Researcher: The target is the periplasmic divalent cation tolerance protein, CutA, possibly just one domain of it: MSFIAVYVTHPSNEEAKKICDILLNKKLIACYNLFPVENAYWWNGNIENSSETVSILKTAKWNWGKLKNEIKVIHSYKIPCIMKIEVEANEEYESWINETII
The binder is a nanobody, numbered straight along its chain rather than by an antibody scheme: DVQLVESGGGSVQAGGSLRLSCAASGRTSDIWTMAWFRQAPGKEREFVVAIYLRLGITSYADSVKGRFTISVDNAKDTVYLQMNSLKPEDTAVYYCAAELRRLVPTNVEVYWGLGTQVTVSS

Computed backbone of the complex, before any changes:
Amino acid sequence: MSFIAVYVTHPSNEEAKKICDILLNKKLIACYNLFPVENAYWWNGNIENSSETVSILKTAKWNWGKLKNEIKVIHSYKIPCIMKIEVEANEEYESWINETII
Amino acid sequence: DVQLVESGGGSVQAGGSLRLSCAASGRTSDIWTMAWFRQAPGKEREFVVAIYLRLGITSYADSVKGRFTISVDNAKDTVYLQMNSLKPEDTAVYYCAAELRRLVPTNVEVYWGLGTQVTVSS
């Protein structure tokens, strides 16, 4: 049974960890990965550069709506990037994700 | 365009208690963090405590853990700092700060109050 990876950007590793730990403790996700990124984006007619932390959140497909809404509530961005990616993985890992979330 | 007004400062003997208040007005629904900082004469402003309103998390500087408690009254957009077991080294101007949620990583909005004096005598 496939699952979803949810890509979320954060202003720092520290904030990412706080948010991800809340989501993990609520069983909204089975696990997460964090990695630093360099980014660029349009703001007020200019290209701005900064650094962010990306979290990859792994959870069941049916949990998308609940997870998305919770992230919107607790995130420090007014309009956070929250992207859903449908994933096929090795069968044992798919089972572990779906069993962990219930 | 957030305004912060501190109150509750004053003088107290060592071992005493004070309660500071910070009332926020304006774009208070955008506030993500409320914090207290302090600055003693001749020293740099230092972090005391923060409350991450949407996360329900607090973070204390080591020097105040167990003595200071932050709390919030959401109905009044007001944050309190209960300071117990006060020491002379707690003497400082205490500043309230608010960080707003941001639209983009580089647009950081932080607002400061004017501060309230706390004096702890031996």
What does the site look like?

Modeller: On the target, helices contribute Glu15, Lys18, Ile19, Ile22 and Lys72 to Ile74. Strands add Asn39, Tyr41, Trp43, Ser50 and Glu52, and loops add Pro11 and His75 to Ile79. So it is a greasy, aromatic surface edged with charge. In the binder, CDR1 places Asp30 in a salt bridge with the target's Lys78, CDR2 lies over Lys18, Ile22 and Ile74, and CDR3 runs from Ser76 to Tyr41 and Trp43. The structures are models, and "stronger" or "weaker" reflects predicted interface scores, not measured affinities; whether any design really binds is unknown.

Researcher: Take Pro105 to Asp in CDR3 first. Pro105 rests against the target's Tyr41 and Glu52.

Modeller: The modelled interaction gets much weaker, so the starting nanobody remains the working design. Asp105 cannot be placed with confidence. A likely reason is that a negative charge suits neither an aromatic neighbour nor the nearby acid, Glu52.

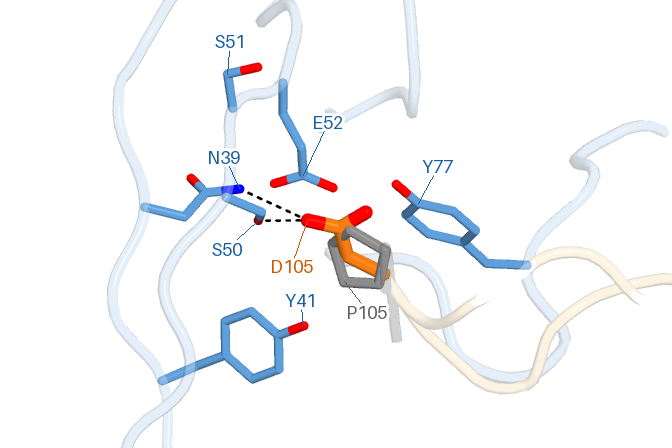
Pro105 to Asp, with the old side chain in gray, the new one in orange and the target's Tyr41 and Glu52 among the residues in blue. The close-ups each come from a single predicted structure, whose polar contacts are dashed; the description keeps to bonds found in a majority of the models.

Researcher: Next, Trp32 to Tyr in CDR1. Trp32 touches the target's Glu15 and Ser76, and its side chain hydrogen-bonds to the backbone of Ile74.

Modeller: Here the predicted interaction gets stronger, and Tyr32 enters the working design. It keeps the hydrogen bond to Ile74's backbone and touches Ile74, His75 and Ser76. Arg101 also gains a hydrogen bond to the backbone of Lys72. Tyrosine probably suits this spot because it is both aromatic and polar.

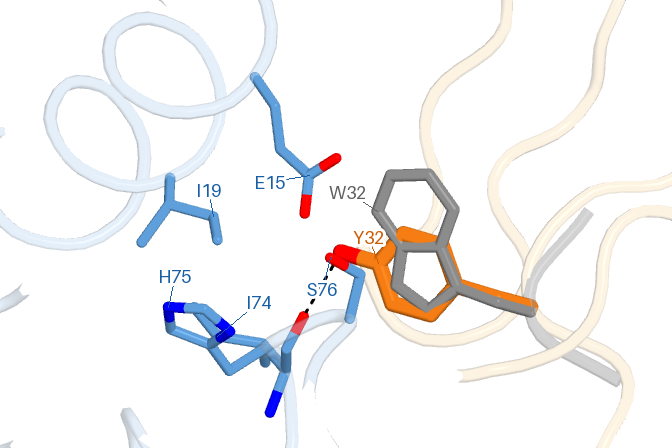
Trp32 to Tyr beside the target's Glu15, Ile74, His75 and Ser76.

Researcher: Now three substitutions together: Ile57 to Leu, Pro105 to Leu and Thr106 to Ile. Ile57 sits on Lys18, Pro105 on Tyr41 and Glu52, and Thr106 hydrogen-bonds to Tyr41 and Glu48.

Modeller: This design is predicted to interact more weakly than the working design, which stays unchanged. Leu57 has only a marginal contact with Ile22, Leu105 keeps Tyr41 alone, and Ile106 has no steady partner. Isoleucine's side chain cannot hydrogen-bond, which may contribute, but the three effects can't be separated.

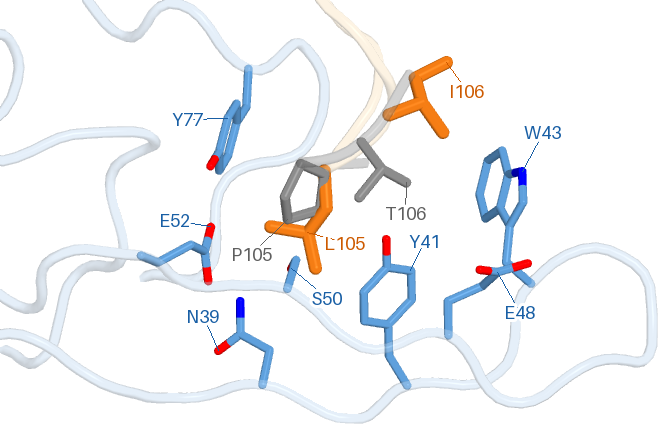
Pro105 to Leu and Thr106 to Ile near the target's Tyr41, Trp43, Glu48 and Glu52.

Researcher: What about Pro105 to Trp alone, at the same Tyr41 and Glu52 contact?

Modeller: The modelled strength is essentially unchanged, and the substitution is not carried forward. Trp105 reaches Asn39 as well as Tyr41 and Glu52, but Leu103 loses Trp43, Val104 loses Tyr41, and Thr106 loses its backbone hydrogen bond to Tyr41. The large aromatic ring's gains may simply be offset by those losses.

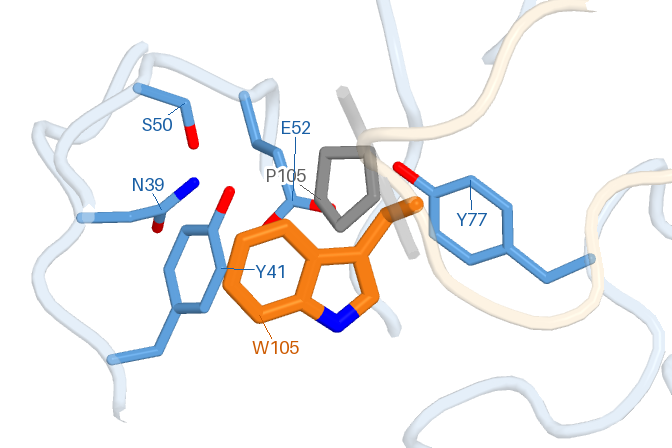
Pro105 to Trp near the target's Asn39, Tyr41 and Glu52.

Researcher: Then Asp30 to Ile, Tyr32 to Val and Arg101 to Lys. Asp30 holds Lys78, Tyr32 sits at Ile74 to Ser76, and Arg101's side chain hydrogen-bonds to the backbone of Lys72, His75 and Tyr77.

Modeller: Predicted strength drops sharply, and the working design stands. None of the three new residues has a trustworthy placement. Isoleucine cannot form Asp30's salt bridge and valine lacks tyrosine's polar group, which may both matter; the blame can't be divided.

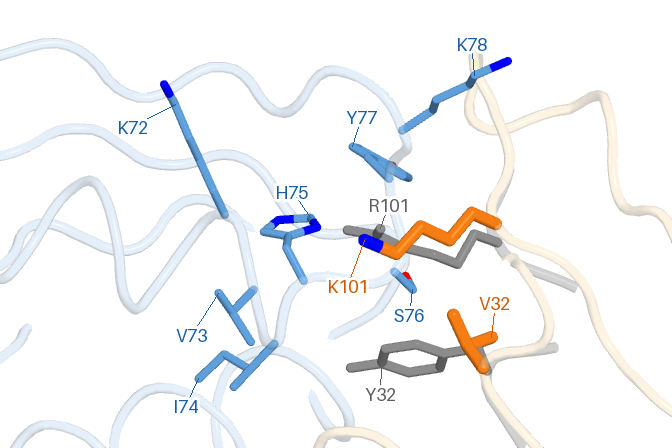
Tyr32 to Val and Arg101 to Lys by the target's Lys72, Ile74, His75 and Tyr77.

Researcher: Consider Leu103 to Glu, where leucine touches the target's Trp43, Lys78 and Ile79.

Modeller: No real change is predicted, so Leu103 stays. Glu103 forms a salt bridge with Lys78 and still touches Trp43, but gives up Ile79. A new charge pairing probably makes up for lost greasy contact.

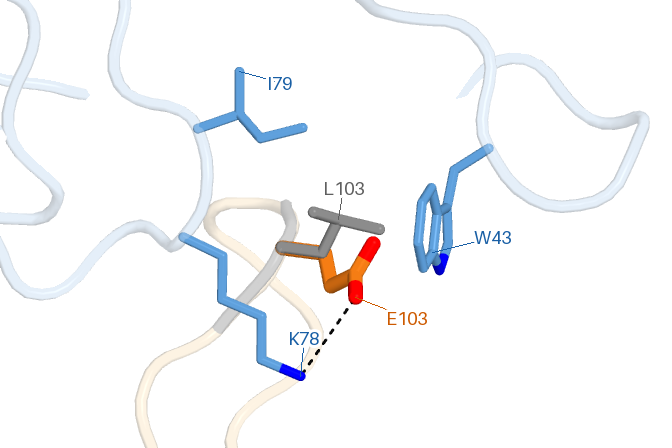
Leu103 to Glu facing the target's Trp43, Lys78 and Ile79.

Researcher: Another trio: Arg27 to Ala, Asp30 to Trp and Arg54 to Leu. Arg27 sits near Lys78 with the same charge, Asp30 pairs with Lys78, and Arg54 touches Ile74 and hydrogen-bonds to the backbone of Val73.

Modeller: The computed interaction weakens, and nothing is carried forward. Ala27 makes no steady contact, Trp30 lies against Lys78 without a salt bridge, and Leu54 keeps only a faint touch on Val73 and Ile74. Losing Asp30's charge and Arg54's hydrogen bond plausibly outweighs removing Arg27's like charge, though the group hides individual effects.

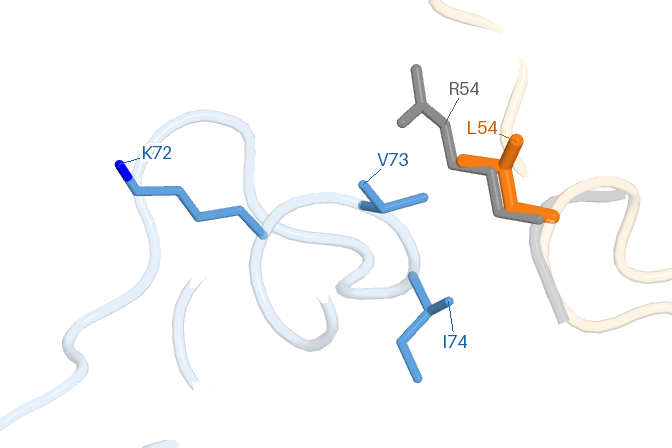
Arg54 to Leu at the target's Lys72, Val73 and Ile74.

Researcher: Try Leu55 to Met, Leu103 to Glu and Pro105 to Trp together. Leu55 touches Lys18, Ile22 and Ile74; the other two sites are as described.

Modeller: Together they make the modelled interaction stronger, and all three join the working design. Met55 touches Lys18, Ile19 and Ile22, Glu103 touches Lys78, and Trp105 spans Asn39, Tyr41, Trp43 and Glu52. Val104 shifts to Tyr77. Since Glu103 and Trp105 each change little alone, the gain may come from Met55 or from the combination; no design here tells these apart.

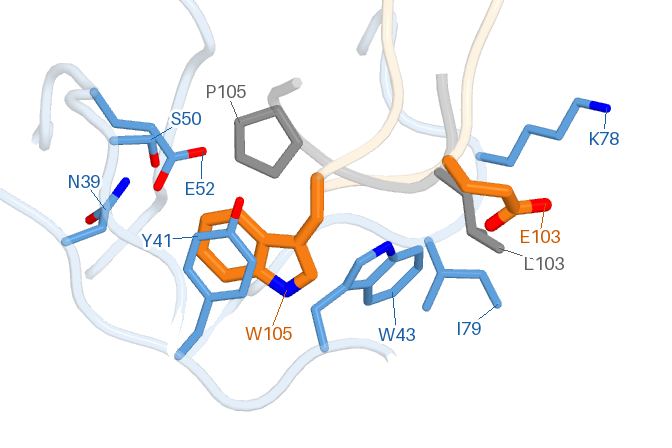
Leu103 to Glu and Pro105 to Trp across the target's Tyr41, Trp43, Glu52 and Lys78.

Researcher: Next, Tyr32 to His, Arg101 to Glu and Arg102 to Ser. Arg102 touches Tyr77 and forms backbone-to-backbone hydrogen bonds with Ser76 and Lys78.

Modeller: A large predicted loss follows, and the working design is kept. All three replacements lack a reliable position. Reversing the charge at 101 and shortening 102 are plausible causes, but they arrive together with His32.

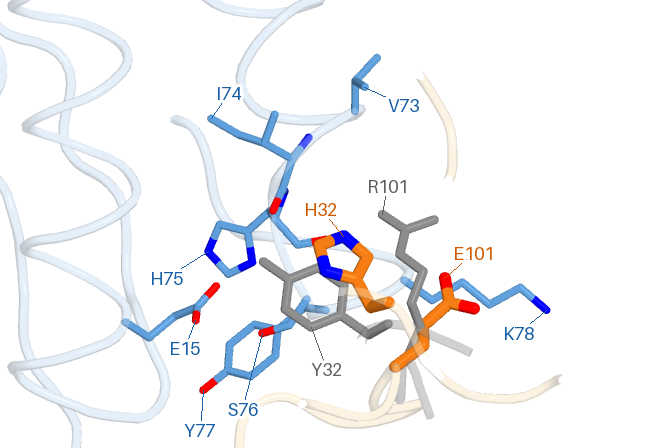
Tyr32 to His and Arg101 to Glu near the target's Ile74, His75, Ser76 and Lys78.

Researcher: Suppose Tyr32 to His comes instead with Arg54 to Lys and Arg101 to Lys, so both arginines keep their charge?

Modeller: Even so, the interaction is predicted to be far weaker, and none of it is retained. His32 keeps the hydrogen bond to Ile74's backbone but touches only Ser76. Lys54 still meets Val73 and Ile74 without the hydrogen bond, while Lys101 bonds to the backbone of Val73 and His75. Many contacts survive, so they don't fully explain so large a drop.

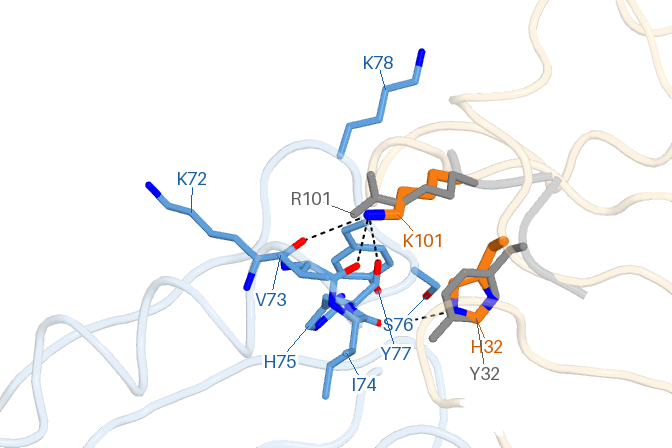
Tyr32 to His and Arg101 to Lys by the target's Val73, Ile74, His75 and Ser76.

Researcher: And Val104 to Tyr by itself, where valine touches Tyr77?

Modeller: The modelled strength stays about level, so Val104 remains. Tyr104 touches Tyr41 as well as Tyr77, but Trp105 loses Asn39 and Glu52. The two aromatic residues may be trading contacts.

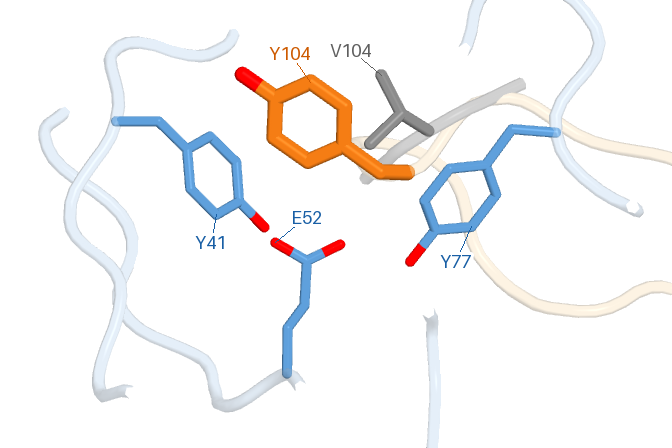
Val104 to Tyr between the target's Tyr41 and Tyr77.

Researcher: Now Tyr52 to Lys, Ile57 to Met and Arg101 to Lys. Tyr52 and Ile57 both rest on Lys18, and Arg101 has its backbone hydrogen bonds.

Modeller: The predicted interaction becomes much weaker, and the working design is unaltered. Lys52 just grazes Glu15 and Lys18, Met57 keeps Lys18, and Lys101 retains several backbone hydrogen bonds but loses Lys78. Arg54 also loses its hydrogen bond to Val73. Placing Lys52 by the target's Lys18 sets like charges together, a possible but unisolated cause.

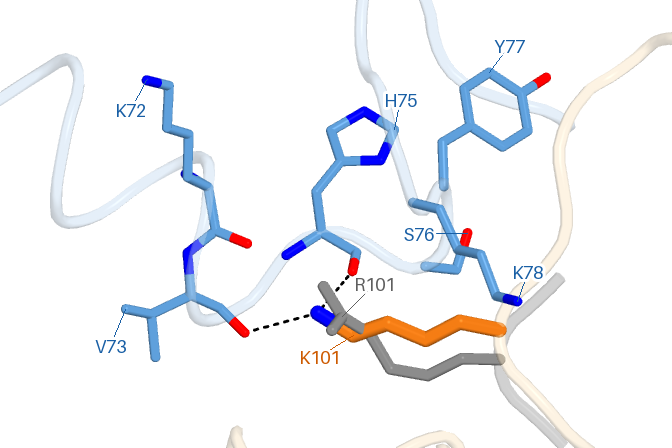
Arg101 to Lys near the target's Lys72, Val73, His75 and Lys78.

Researcher: How about Asp30 to Asn, Arg54 to Thr and Arg102 to Gln? These touch Lys78, then Val73 and Ile74, then Ser76 to Lys78.

Modeller: Again the modelled interaction is much weaker, and the substitutions are dropped. Asn30 hardly meets Lys78, and Thr54 keeps its hydrogen bond to Val73's backbone but loses the touch on Ile74. Gln102 retains every contact Arg102 had. Neutral asparagine cannot form the salt bridge, which may count even though Glu103 now forms one with Lys78.

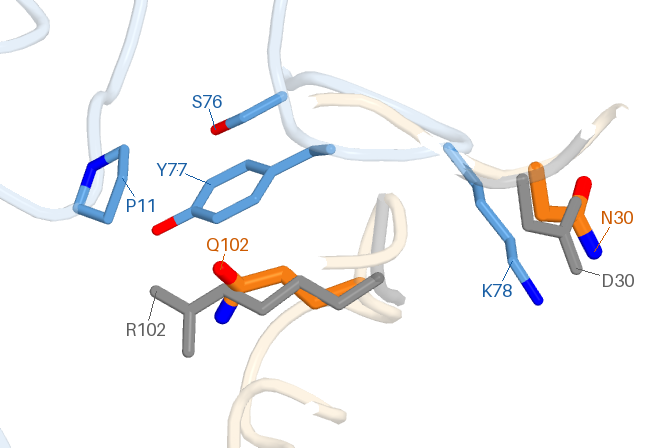
Asp30 to Asn and Arg102 to Gln beside the target's Ser76, Tyr77 and Lys78.

Researcher: Tyr32 to Pro, alone, at the Ile74 to Ser76 contact?

Modeller: That single substitution costs a great deal of predicted strength, and Tyr32 stays. Pro32 has no dependable placement. Proline has neither an aromatic ring nor a side chain that can hydrogen-bond, the likely reason.

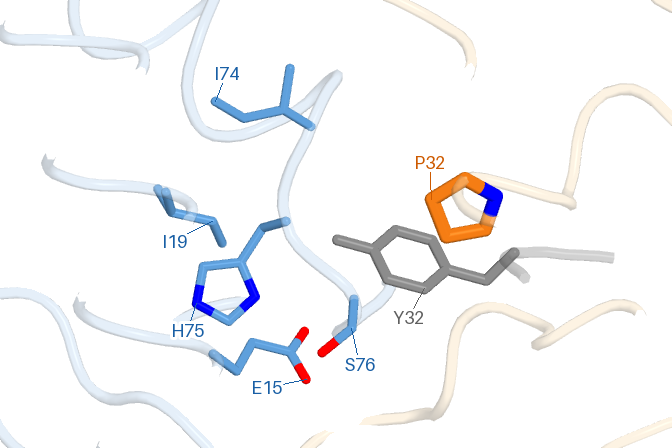
Tyr32 to Pro at the target's Ile74, His75 and Ser76.

Researcher: Then Arg54 to Glu, Arg101 to Lys and Thr106 to Ser. Thr106 now touches Trp43; the arginines sit as before.

Modeller: Much weaker, according to the predictions, so the working design holds. Glu54 touches Val73 without a hydrogen bond, Lys101 bonds only to Val73's backbone, and Ser106 finds no steady partner. Fewer polar links and a reversed charge at 54 fit the loss, without showing which substitution matters most.

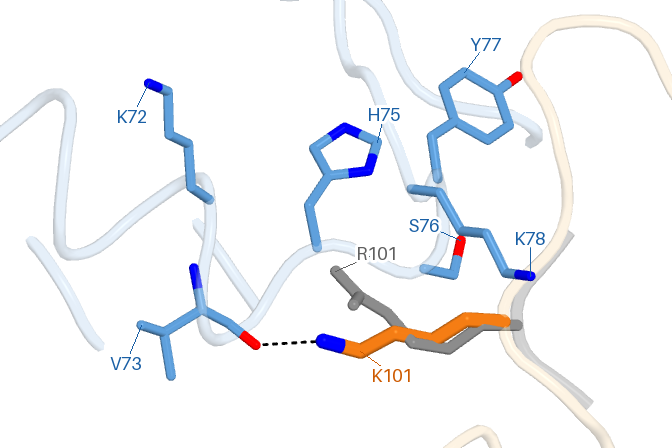
Arg101 to Lys near the target's Lys72, Val73, His75 and Lys78, with Tyr77 also drawn.

Researcher: Next, Val104 to Tyr with Thr106 to Met and Asn107 to Gly. Val104 touches Tyr77, Thr106 touches Trp43, and Asn107 has no steady contact.

Modeller: This time the interaction is predicted to get stronger, and all three are carried forward. Tyr104 meets Trp43 and Ile79, Met106 covers Tyr41 and Trp43, and Gly107 touches nothing steadily. Glu103 gains backbone-to-backbone hydrogen bonds with Lys78 and Ile79. More nonpolar surface on the aromatic patch probably helps; Tyr104 alone changes little, so the gain rests on Met106, Gly107 or the combination.

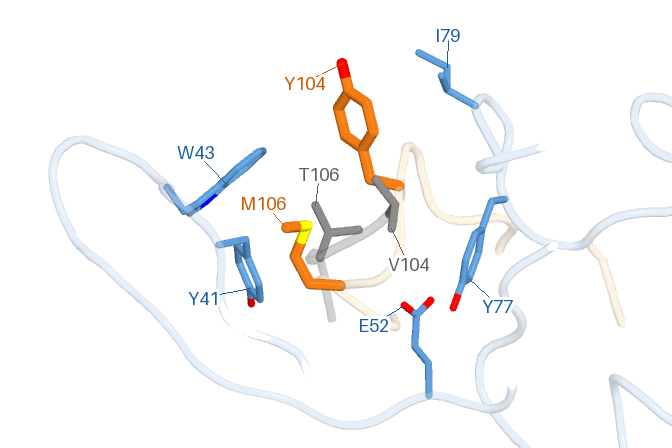
Val104 to Tyr and Thr106 to Met over the target's Tyr41, Trp43 and Ile79.

Researcher: And Tyr52 to Phe, Arg102 to Tyr and Tyr104 to Val? They start from Lys18, from Ser76 to Lys78, and from Trp43 and Ile79.

Modeller: The modelled interaction gets far weaker, and the working design is kept. None of the three is placed confidently, so the contacts give no clear reason. Losing Arg102's charge and Tyr104's aromatic ring are candidates.

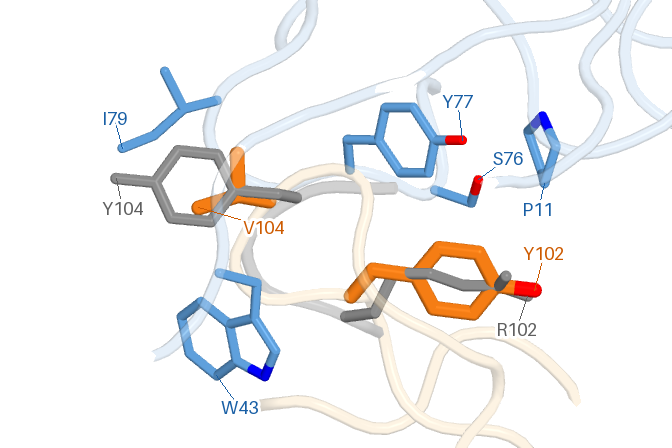
Arg102 to Tyr and Tyr104 to Val near the target's Trp43, Ser76, Tyr77 and Ile79.

Researcher: Which design is best overall?

Modeller: The one carrying Tyr32, Met55, Glu103, Tyr104, Trp105, Met106 and Gly107, predicted to interact far more strongly than the start: DVQLVESGGGSVQAGGSLRLSCAASGRTSDIYTMAWFRQAPGKEREFVVAIYLRMGITSYADSVKGRFTISVDNAKDTVYLQMNSLKPEDTAVYYCAAELRREYWMGVEVYWGLGTQVTVSS

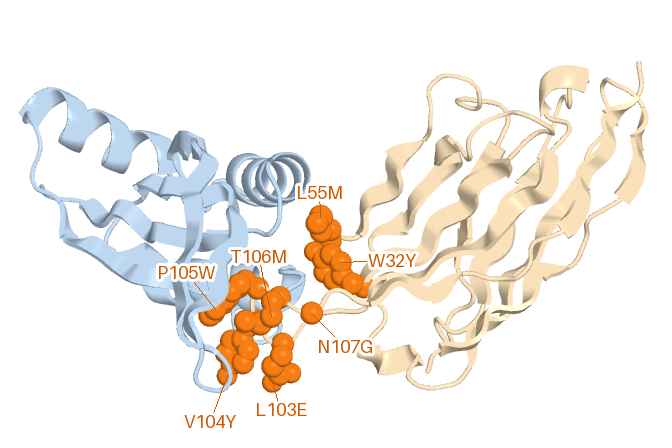
The whole complex, target pale blue and binder pale orange, with the side chains that differ from the start as orange spheres.

Researcher: So what does this target want from a binder?

Modeller: The predictions favor tyrosine at 32, polar and aromatic, against Ile74 to Ser76; tryptophan is weaker there and proline much weaker, each shown alone. At 105 they accept proline or tryptophan beside Tyr41 but disfavor aspartate. Position 103 tolerates leucine or glutamate, the latter able to pair with Lys78.

Other lessons are less certain because substitutions came together. Keeping Asp30 for Lys78, Arg54 for the Val73 backbone, and Arg101 and Arg102 along Lys72 to Lys78 looks wise, since every design replacing any of them is weaker. Lysine for Arg101 never appears in a stronger design, despite its matching charge. Tyr52 and Ile57 over Lys18 also look worth keeping. Met55 on the isoleucines, and Tyr104 with Met106 on Trp43, appear in stronger combinations. What to avoid is an acid beside Glu52, probably a lysine beside Lys18, and the loss of polar groups that reach the backbone from Lys72 to Lys78.